The target was a DUF1554 domain-containing protein from Leptospira, and the sequence used may represent a single domain of it. Its binding site combined exposed strands with neighbouring loops and a helical segment. Every structure and outcome described here was computed, and none was measured experimentally.

Target sequence: MLVALNTNIGCINKDHCKMYVTKSNAVLNVGISGLDNQCNSDENKPSGSGTYKAMVADGTNRNACTYANCATGGTSEHIDWVLKPNKEYRRADGTTVIGNTSVNGIFESDLTNEVLSVVTGTNFTITGLNANWTNSVNDCSNFSTTGANVAFGSHIEKTIANVITFGTTTCSSSRKLYCVEQ

Starting minibinder, 91 residues: STKRARGTVRNLAKETATAMTVQVVLEDADERPVAQRKQRFTKADGVNLKLNDEVNVEVDVDVPDDAKPVEGFFMRVPGQPLLVVSNITLS

The two are predicted to dock like this:
Amino acid sequence: MLVALNTNIGCINKDHCKMYVTKSNAVLNVGISGLDNQCNSDENKPSGSGTYKAMVADGTNRNACTYANCATGGTSEHIDWVLKPNKEYRRADGTTVIGNTSVNGIFESDLTNEVLSVVTGTNFTITGLNANWTNSVNDCSNFSTTGANVAFGSHIEKTIANVITFGTTTCSSSRKLYCVEQ
Amino acid sequence: STKRARGTVRNLAKETATAMTVQVVLEDADERPVAQRKQRFTKADGVNLKLNDEVNVEVDVDVPDDAKPVEGFFMRVPGQPLLVVSNITLS
């Protein structure tokens, strides 16, 4: 009996996936799907047919790890998580390696290159993540309000904790998103 | 002048934290950093945090006379216990 195999379109069958940083500042009170829409409409989105999702966590609609570094359940801890396990990620140029995810679908080693090396007035990217890839209590109340706080990373950093959790600020602040090719 | 940043610090690490350093950065309307302060807290300040324990902190930041901070944030300090800051206010 032949079993029909469903293959995913996008980067899953390629030797790498892309990541980029938005040009526009994110609007944060729009839910996970609204953040994804911003990733798919941004001027910096790489050309082509790729679909992108925001690298953020609210713990219930999108989450990387329930326990520190997914050490307990591995990818079973994921909820609609945006990084693939054992995958190389590159910048929009398709050649500059950012880093390789672990079996847990997170970056567990420092990046090879920054996601974006261009220094701007800020360099900050909204994540809602703790440095151990669990959801931060600071996630704009599941990205529903501008009246709360949010964890943010820095896109010019290579140390993973700084890439995803550089500080905490208000949800009305002007920050970018990491966008991840699916 | 002086601005006071307040926050609640929670320890996310399994190891008890008996000291910590927090850093506050203040930005003006153009998102430029215009003041900052790094402040160490110890057991004498109430820092004896088991996993998920919290402590409130206040950090007074000296602001140059011609600076106009409108926002602040708590910056993660490398080499510290895994901490998260919430309930942030600037006054």
């Amino acid at each position: 009996m032949l079993v029909a195999l469903n293959t995913n379109i996008g980067c899953i069958n390629k030797d790498h996936c892309k990541m980029y940083v938005t040009k526009s500042n994110a609007v944060l009170n729009v839910g996970i799907s609204g953040l994804d829409n911003q990733c798919n409409s941004d001027e910096n989105k790489p050309s082509g047919s790729g679909t992108y999702k925001a690298m953020v966590a609210d713990g219930t609609n999108r989450n990387a790890c329930t326990y520190a570094n997914c050490a307990t359940g591995g990818t079973s801890e994921h909820i609609d998580w945006v990084l693939k396990p054992n995958k190389e990620y590159r910048r929009a140029d398709g050649t500059t390696v950012i880093g390789n995810t672990s079996v847990n679908g997170i970056f567990e080693s420092d990046l090879t290159n920054e996601v974006l090396s261009v220094v701007t007035g800020t360099n900050f990217t909204i994540t809602g993540l703790n440095a151990n890839w669990t959801n931060s209590v600071n996630d704009c109340s599941n990205f529903s309000t501008t009246g709360a706080n949010v964890a943010f990373g820095s896109h010019i950093e290579k140390t993973i904790a700084n890439v995803i959790t550089f500080g905490t600020t208000t949800c009305s602040s002007s920050r970018k998103l990491y966008c991840v090719e699916q | 002048s002086t601005k006071r940043a307040r926050g609640t610090v929670r320890n996310l690490a399994k190891e008890t934290a008996t000291a910590m350093t927090v850093q506050v950065v203040l930005e003006d309307a153009d998102e430029r950093p215009v003041a900052q302060r790094k402040q160490r807290f110890t057991k004498a300040d109430g820092v004896n945090l088991k996993l998920n324990d919290e402590v409130n902190v206040e950090v007074d930041v000296d602001v140059p006379d011609d600076a106009k901070p409108v926002e602040g944030f708590f910056m993660r300090v490398p080499g510290q216990p895994l901490l998260v800051v919430s309930n942030i206010t600037l006054s």

In the starting model, the binder's fifth strand paired with the target backbone at Phe166 and Thr168. Binder Phe73 rested against target Phe124, Phe152 and Thr169, while binder Glu27 and Glu71 formed salt bridges with target Arg175. A script chose the replacements, which were all in the binder. Each design was built from and compared with the incumbent, the best design up to that point.

## Design 1

E31Q/E71K/R76Y ranked far lower than the starting design, which remained the incumbent. No reliable binding arrangement emerged. Binder Glu31 had contacted target Thr122, Glu71 had paired with target Arg175, and Arg76 had hydrogen-bonded to target Asn162 and the Thr165 backbone. Lysine at 71 may have introduced charge repulsion, and tyrosine could hardly reproduce arginine's bonding pattern, but the effects were not separable.

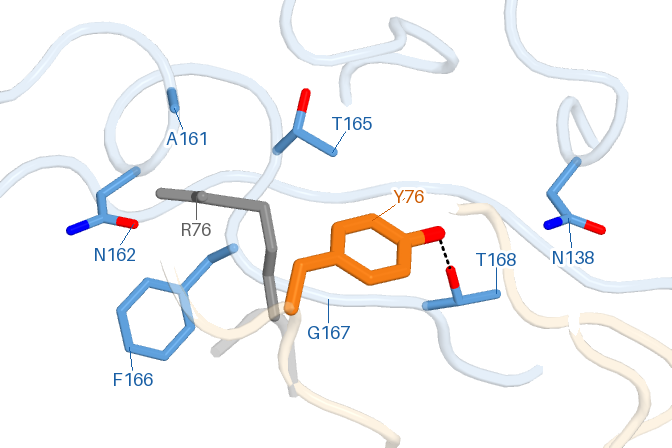
R76Y is shown near target Ala161, Asn162, Thr165 and Phe166, with the old side chain in gray, the new one in orange and target residues in blue. The close-ups each come from a single predicted structure, whose polar contacts are dashed; only those that persist from model to model count as bonds in the text.

## Design 2

R10Y/L12K/N87A was predicted to be damaging and was not retained. In the binder's first strand, position 10 lost a marginal contact with target Val137. Among the loop residues, Lys12 only grazed Val137 where leucine had packed against target Asn130, and Ala87 lacked the earlier backbone hydrogen bond to target Asn149. Binder Glu31 gained a salt bridge to target Arg175, but Glu71 lost its bond to target Thr169 and Leu82 left target Ala131 and Asn132. These scattered changes suggested a shift of the whole binder.

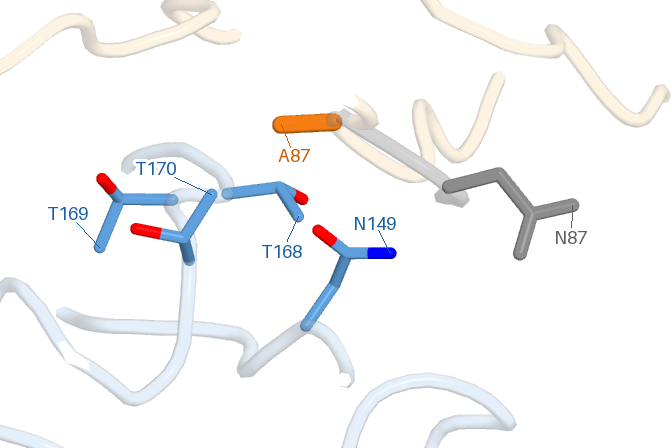
N87A is shown near target Asn149 and Thr168, with the old binder superimposed on the new pose.

## Design 3

E71N ranked higher and became the incumbent. Glutamate at this fifth-strand position had made a hydrogen bond to target Thr169, a contact with Ser173 and the salt bridge with Arg175. The shorter, neutral asparagine only brushed these residues and Thr170, and binder Leu82 lost contact with target Ala131. The contacts did not explain the gain, although the result indicated that this salt bridge was dispensable in this background.

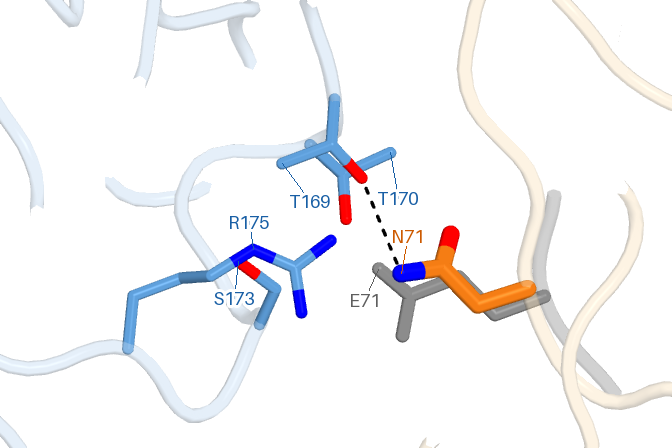
E71N is shown beside target Thr169, Thr170, Ser173 and Arg175.

## Design 4

With D62P/N71E/R76L, the ranking rose sharply, and all three replacements were carried forward. The restored Glu71 paired with target Arg175 again and hydrogen-bonded to Ser173. Leu76 made only slight contact with target Phe166, giving up arginine's bonds to Asn162, Thr165 and Phe166. Binder Glu31 and Phe73 gained contacts with target Arg175, and Glu31 also bonded to target Asn25. Position 62, in the fourth strand, had no stable target contact before or after. Proline might have acted by restricting the binder's backbone, but no replacement could be credited individually.

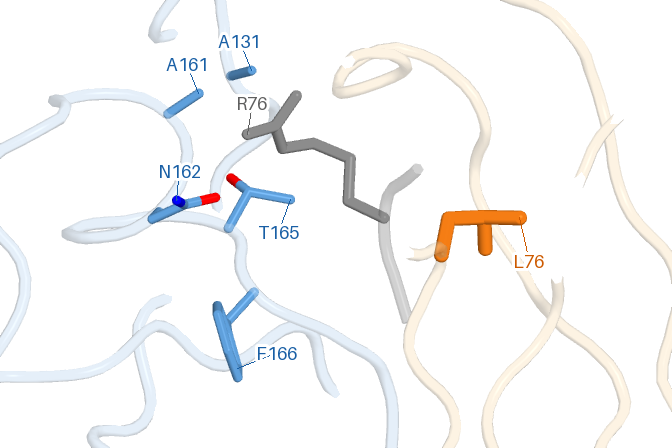
R76L is shown near target Ala161, Asn162, Thr165 and Phe166.

## Design 5

L12T/P81N/V85Q was predicted to be severely damaging, leaving design 4 as the incumbent. The complex could not be modelled with confidence. Binder Leu12 and Pro81, both in loops, had packed against target Asn130 and Ala161, respectively. The backbone of binder Val85, in the sixth strand, had bonded to target Asn138 and Thr168. Making all three side chains polar may have weakened packing or loosened the local structure.

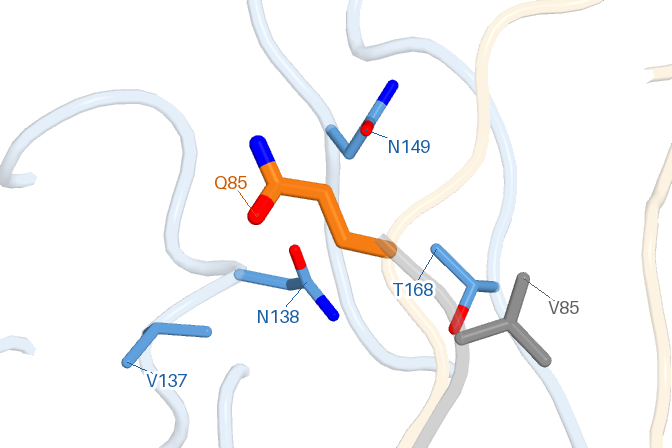
V85Q is shown near target Asn138 and Thr168, with the variant superimposed on the earlier design's pose.

## Design 6

R40D ranked lower than the incumbent and was set aside. Neither residue at this third-strand position made a lasting target contact. Nevertheless, binder Glu31 lost its hydrogen bond to target Asn25 and its packing and salt bridge with target Arg175. The charge reversal therefore appeared to act indirectly in this background.

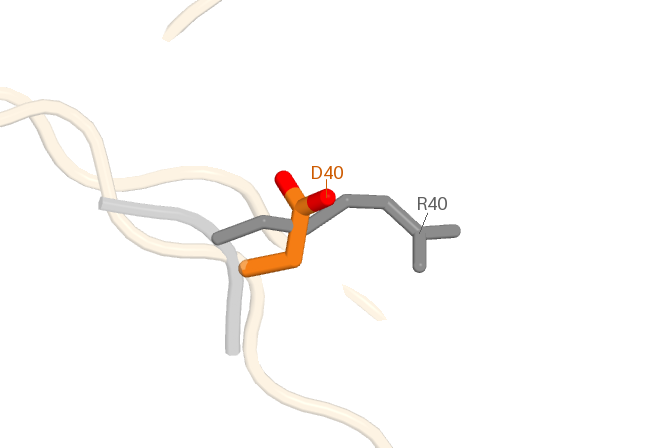
R40D is shown with no target residue close enough to be drawn.

## Design 7

L12Q/F73R/I88S fell far below the incumbent and was discarded. Its position on the target was uncertain. Binder Phe73 had lain against target Phe124, Phe152, Thr169 and Arg175, a partly aromatic surface beside a positive charge that probably suited arginine poorly. Serine offered little to replace the packing of loop residue Ile88 against target Asn149 and Thr168 through Thr170. The leucine that had met target Asn130 was also gone.

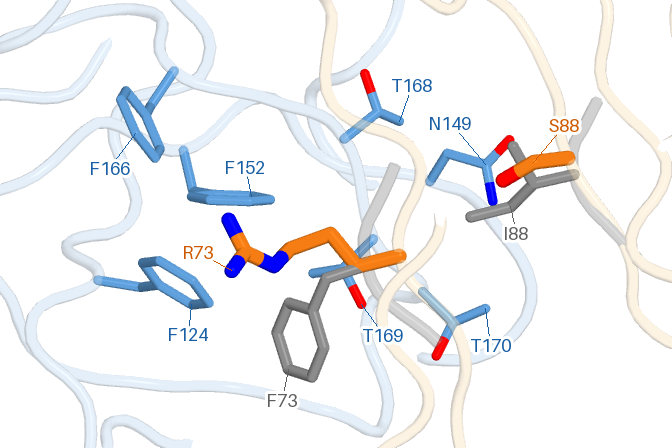
F73R and I88S are shown near target Phe124, Phe152, Asn149 and Thr168, with the variant overlaid on the earlier design's pose.

## Design 8

E71S/P81D/I88P also ranked far lower, and the incumbent stood. No dependable pose was obtained. Serine could not preserve the salt bridge to target Arg175, and aspartate placed a charge where proline had met target Ala161. Proline at 88, which lacks an amide hydrogen, may have disturbed the backbone bonding to target Asn149. Any of these could have contributed.

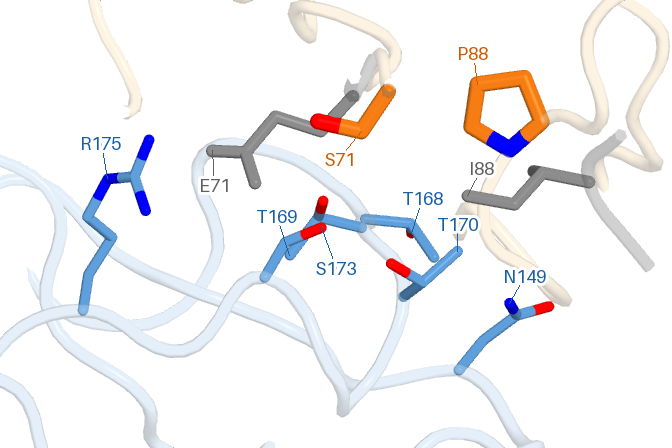
I88P and E71S are shown near target Asn149, Thr169, Ser173 and Arg175, with the variant placed on the earlier design's pose.

## Design 9

The prediction for L12W/E71R/P81Q was strongly damaging, so none of its replacements was kept. The model did not settle on a credible complex. Arginine at 71 may have repelled target Arg175, the former partner of glutamate. Tryptophan added bulk at the contact with target Asn130, and glutamine replaced a rigid proline beside target Ala161.

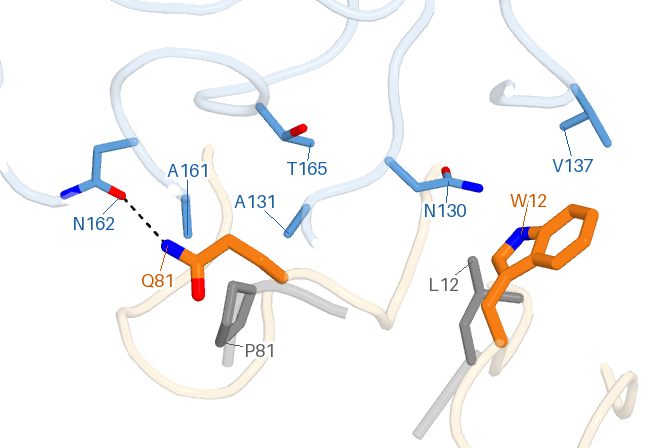
P81Q and L12W are shown near target Asn130, Val137 and Ala161.

## Design 10

L12V/E71D/I88V ranked far lower and did not displace design 4. No trustworthy interface was predicted, although each replacement preserved the chemical class and removed just one carbon. The shorter side chains may have fallen short of their target partners, Asn130 for position 12, Ser173 and Arg175 for position 71, and Asn149 and the nearby threonines for position 88. Reach at 71 was unlikely to be the whole explanation, since the equally short asparagine had been advantageous in design 3.

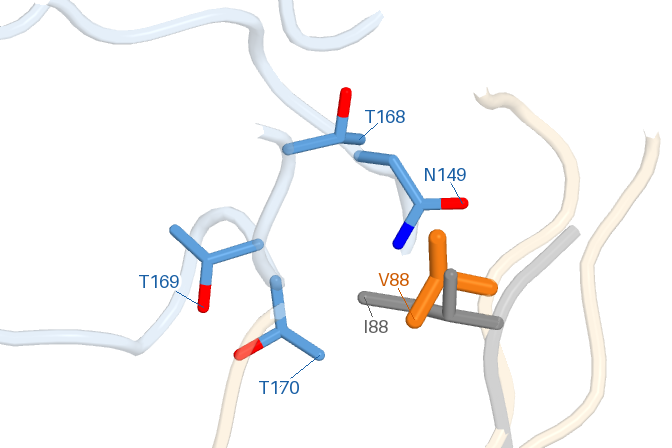
I88V is shown beside target Asn149, Thr168, Thr169 and Thr170.

## Design 11

For E71Q/L76N/I88S, the ranking again dropped steeply, and the incumbent was unchanged. The binding mode was unresolved. Glutamine kept the length of Glu71 but removed the charge that complemented target Arg175. Asparagine replaced a leucine only lightly engaged with target Phe166. Serine at 88 again removed a nonpolar side chain from the target's threonine-rich strand, a plausible but unisolated cause.

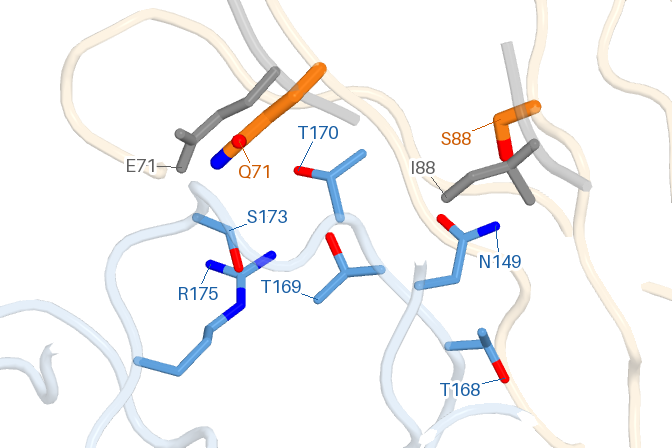
I88S and E71Q are shown near target Asn149, Thr168 through Thr170, Ser173 and Arg175.

## Design 12

E27L/E71R/V85E was predicted to be highly damaging and was dropped. The binder could not be placed reliably. Glu27, in its second strand, and Glu71 had both formed salt bridges with target Arg175, so this design removed two acidic partners and introduced a like charge. Glutamate also replaced the valine whose backbone had bonded to target Asn138 and Thr168. Electrostatic mismatch was a reasonable, though unproven, explanation.

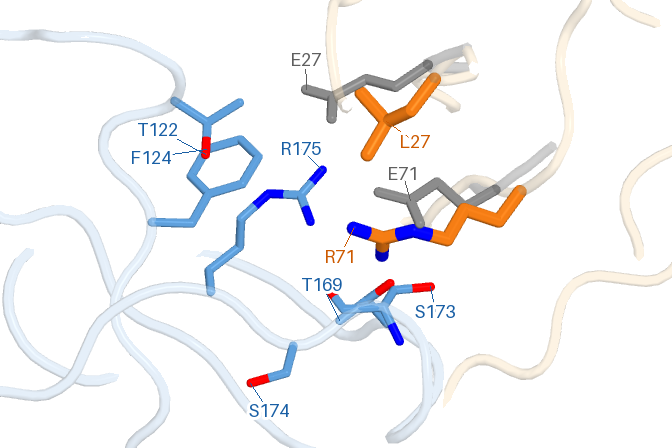
E71R and E27L are shown near target Phe124, Ser173 and Arg175, with the variant superimposed on the earlier design's pose.

## Design 13

N48D was predicted to be tolerated, ranking about level with the incumbent, which was kept. This loop position had no persistent target contact with either side chain, consistent with the small effect of adding a charge there.

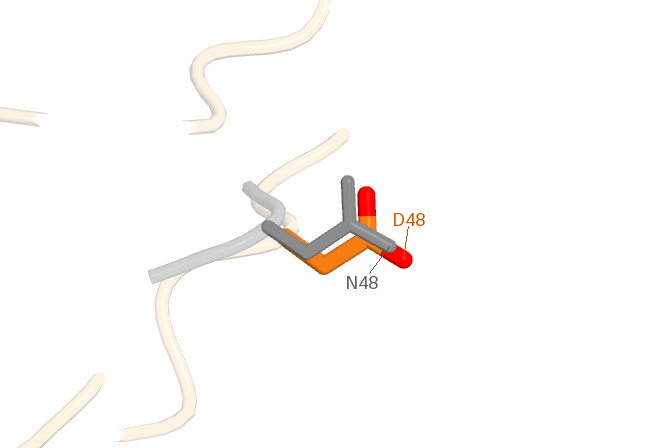
N48D is shown with no target residue near enough to appear.

## Design 14

R40D/T42V/L76R was predicted to be advantageous and became the new incumbent. The restored Arg76 packed against target Phe166 and hydrogen-bonded to its backbone, where leucine had made only a glancing contact. Binder Phe73 gained a backbone bond to target Thr169. Binder Glu31 exchanged its bond to target Asn25 for one to the Ser174 backbone, while Glu71 left target Ser173. Position 40 and loop position 42 still made no stable target contact. Because R40D alone had ranked lower, its partners apparently offset or altered its effect, but their shares were unknown.

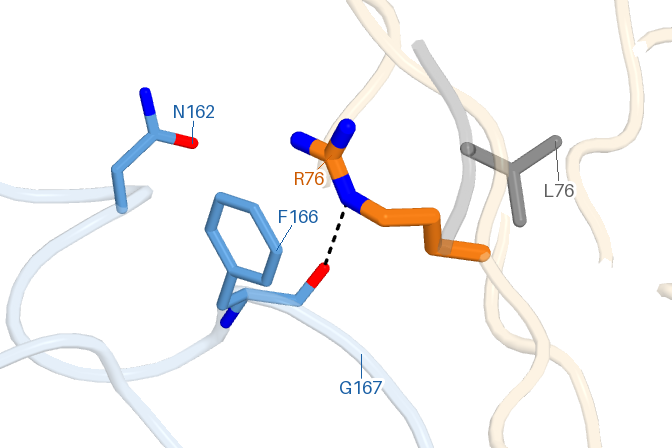
L76R is shown beside target Asn162, Phe166 and Gly167.

## Design 15

L12S/E27Q/V85Y ranked far lower than design 14 and was not adopted. Ser12 lost the contact with target Asn130, and Gln27 made a hydrogen bond to target Arg175 in place of a salt bridge. Tyr85 kept the backbone bond to target Asn138 and packed against Thr168, but no longer hydrogen-bonded to it. The added aromatic contact evidently did not compensate for the combined changes.

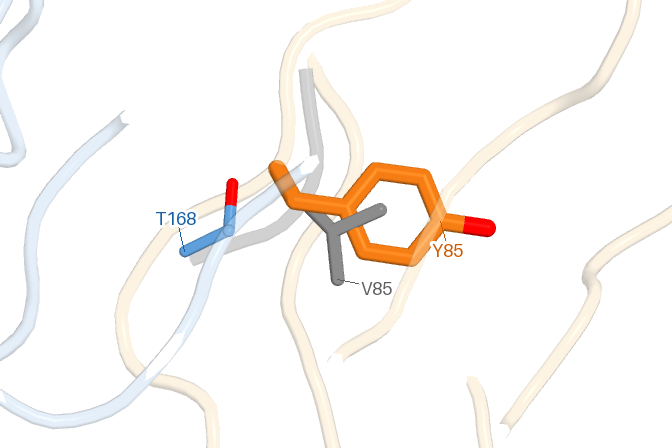
V85Y is shown next to target Thr168.

## Design 16

F74L left the ranking essentially unchanged, and the incumbent was retained. In design 14, binder Phe74 in the fifth strand packed against target Phe124, Phe152, Phe166 and Thr169. Leucine kept the first two contacts, while binder Glu31 lost its salt bridge to target Arg175. This tolerance suggested that nonpolar bulk mattered more here than an aromatic ring.

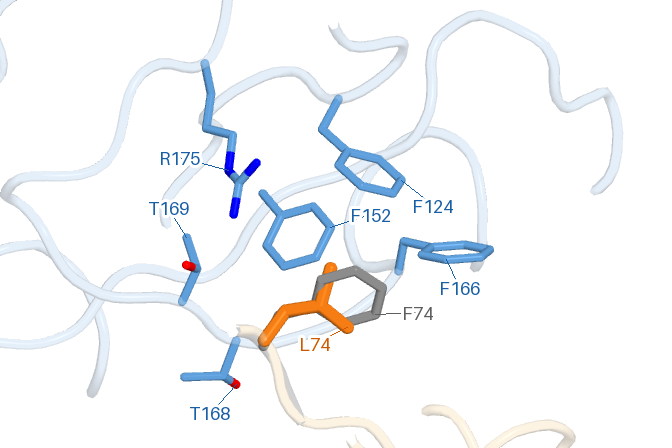
F74L is shown near target Phe124, Phe152, Phe166 and Thr169.

## Resulting binder

Design 14 was the best overall, ranking far higher than the start, with a confidently predicted interface.

Final sequence: STKRARGTVRNLAKETATAMTVQVVLEDADERPVAQRKQDFVKADGVNLKLNDEVNVEVDVPVPDDAKPVEGFFMRVPGQPLLVVSNITLS

Because positions 71 and 76 had reverted, it differed from the start only by R40D/T42V/D62P. None of these residues contacted the target stably, so their effect was presumably indirect. The modelled strand pairing had shifted by one residue, with binder Met75 replacing Phe74 opposite target Thr168, and Phe74 replacing Phe73 against target Phe124 and Phe152.

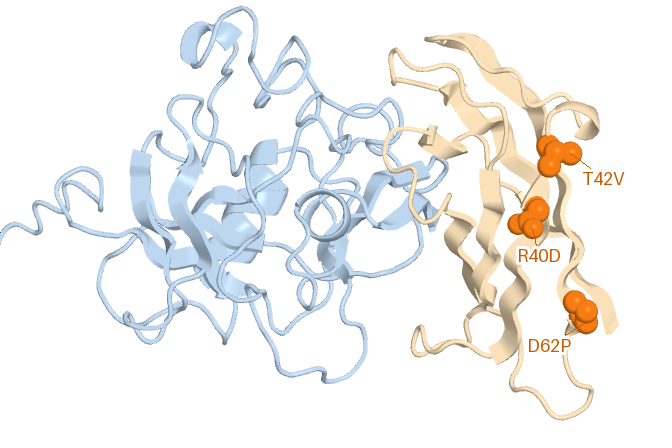
The final complex is shown with the target in pale blue, the binder in pale orange and the side chains that differ from the start as orange spheres.

## Preferences of the target

The predictions favored a binder strand running along target Phe166 through Thr169, with a large nonpolar side chain covering target Phe124 and Phe152. At binder position 74, either phenylalanine or leucine served. Arginine at 76 added packing and a hydrogen bond at target Phe166, although leucine was also compatible with a high ranking.

Near target Arg175, the favored design had glutamates at binder positions 27 and 31. Position 71 accepted glutamate or asparagine, whereas lysine and arginine appeared only in much lower-ranked designs.

Around this core, the predictions favored keeping binder Leu12 against target Asn130, Pro81 against Ala131 and Ala161, and Ile88 against Thr168 and Thr169. They also favored preserving the backbone bonds from binder Val85 to target Asn138 and Thr168, and from Asn87 and Ile88 to target Asn149. Every design that altered these five positions ranked lower, although each carried several replacements. On that evidence, the changes to avoid were positive charge facing target Arg175 and polar or resized side chains at the peripheral nonpolar contacts.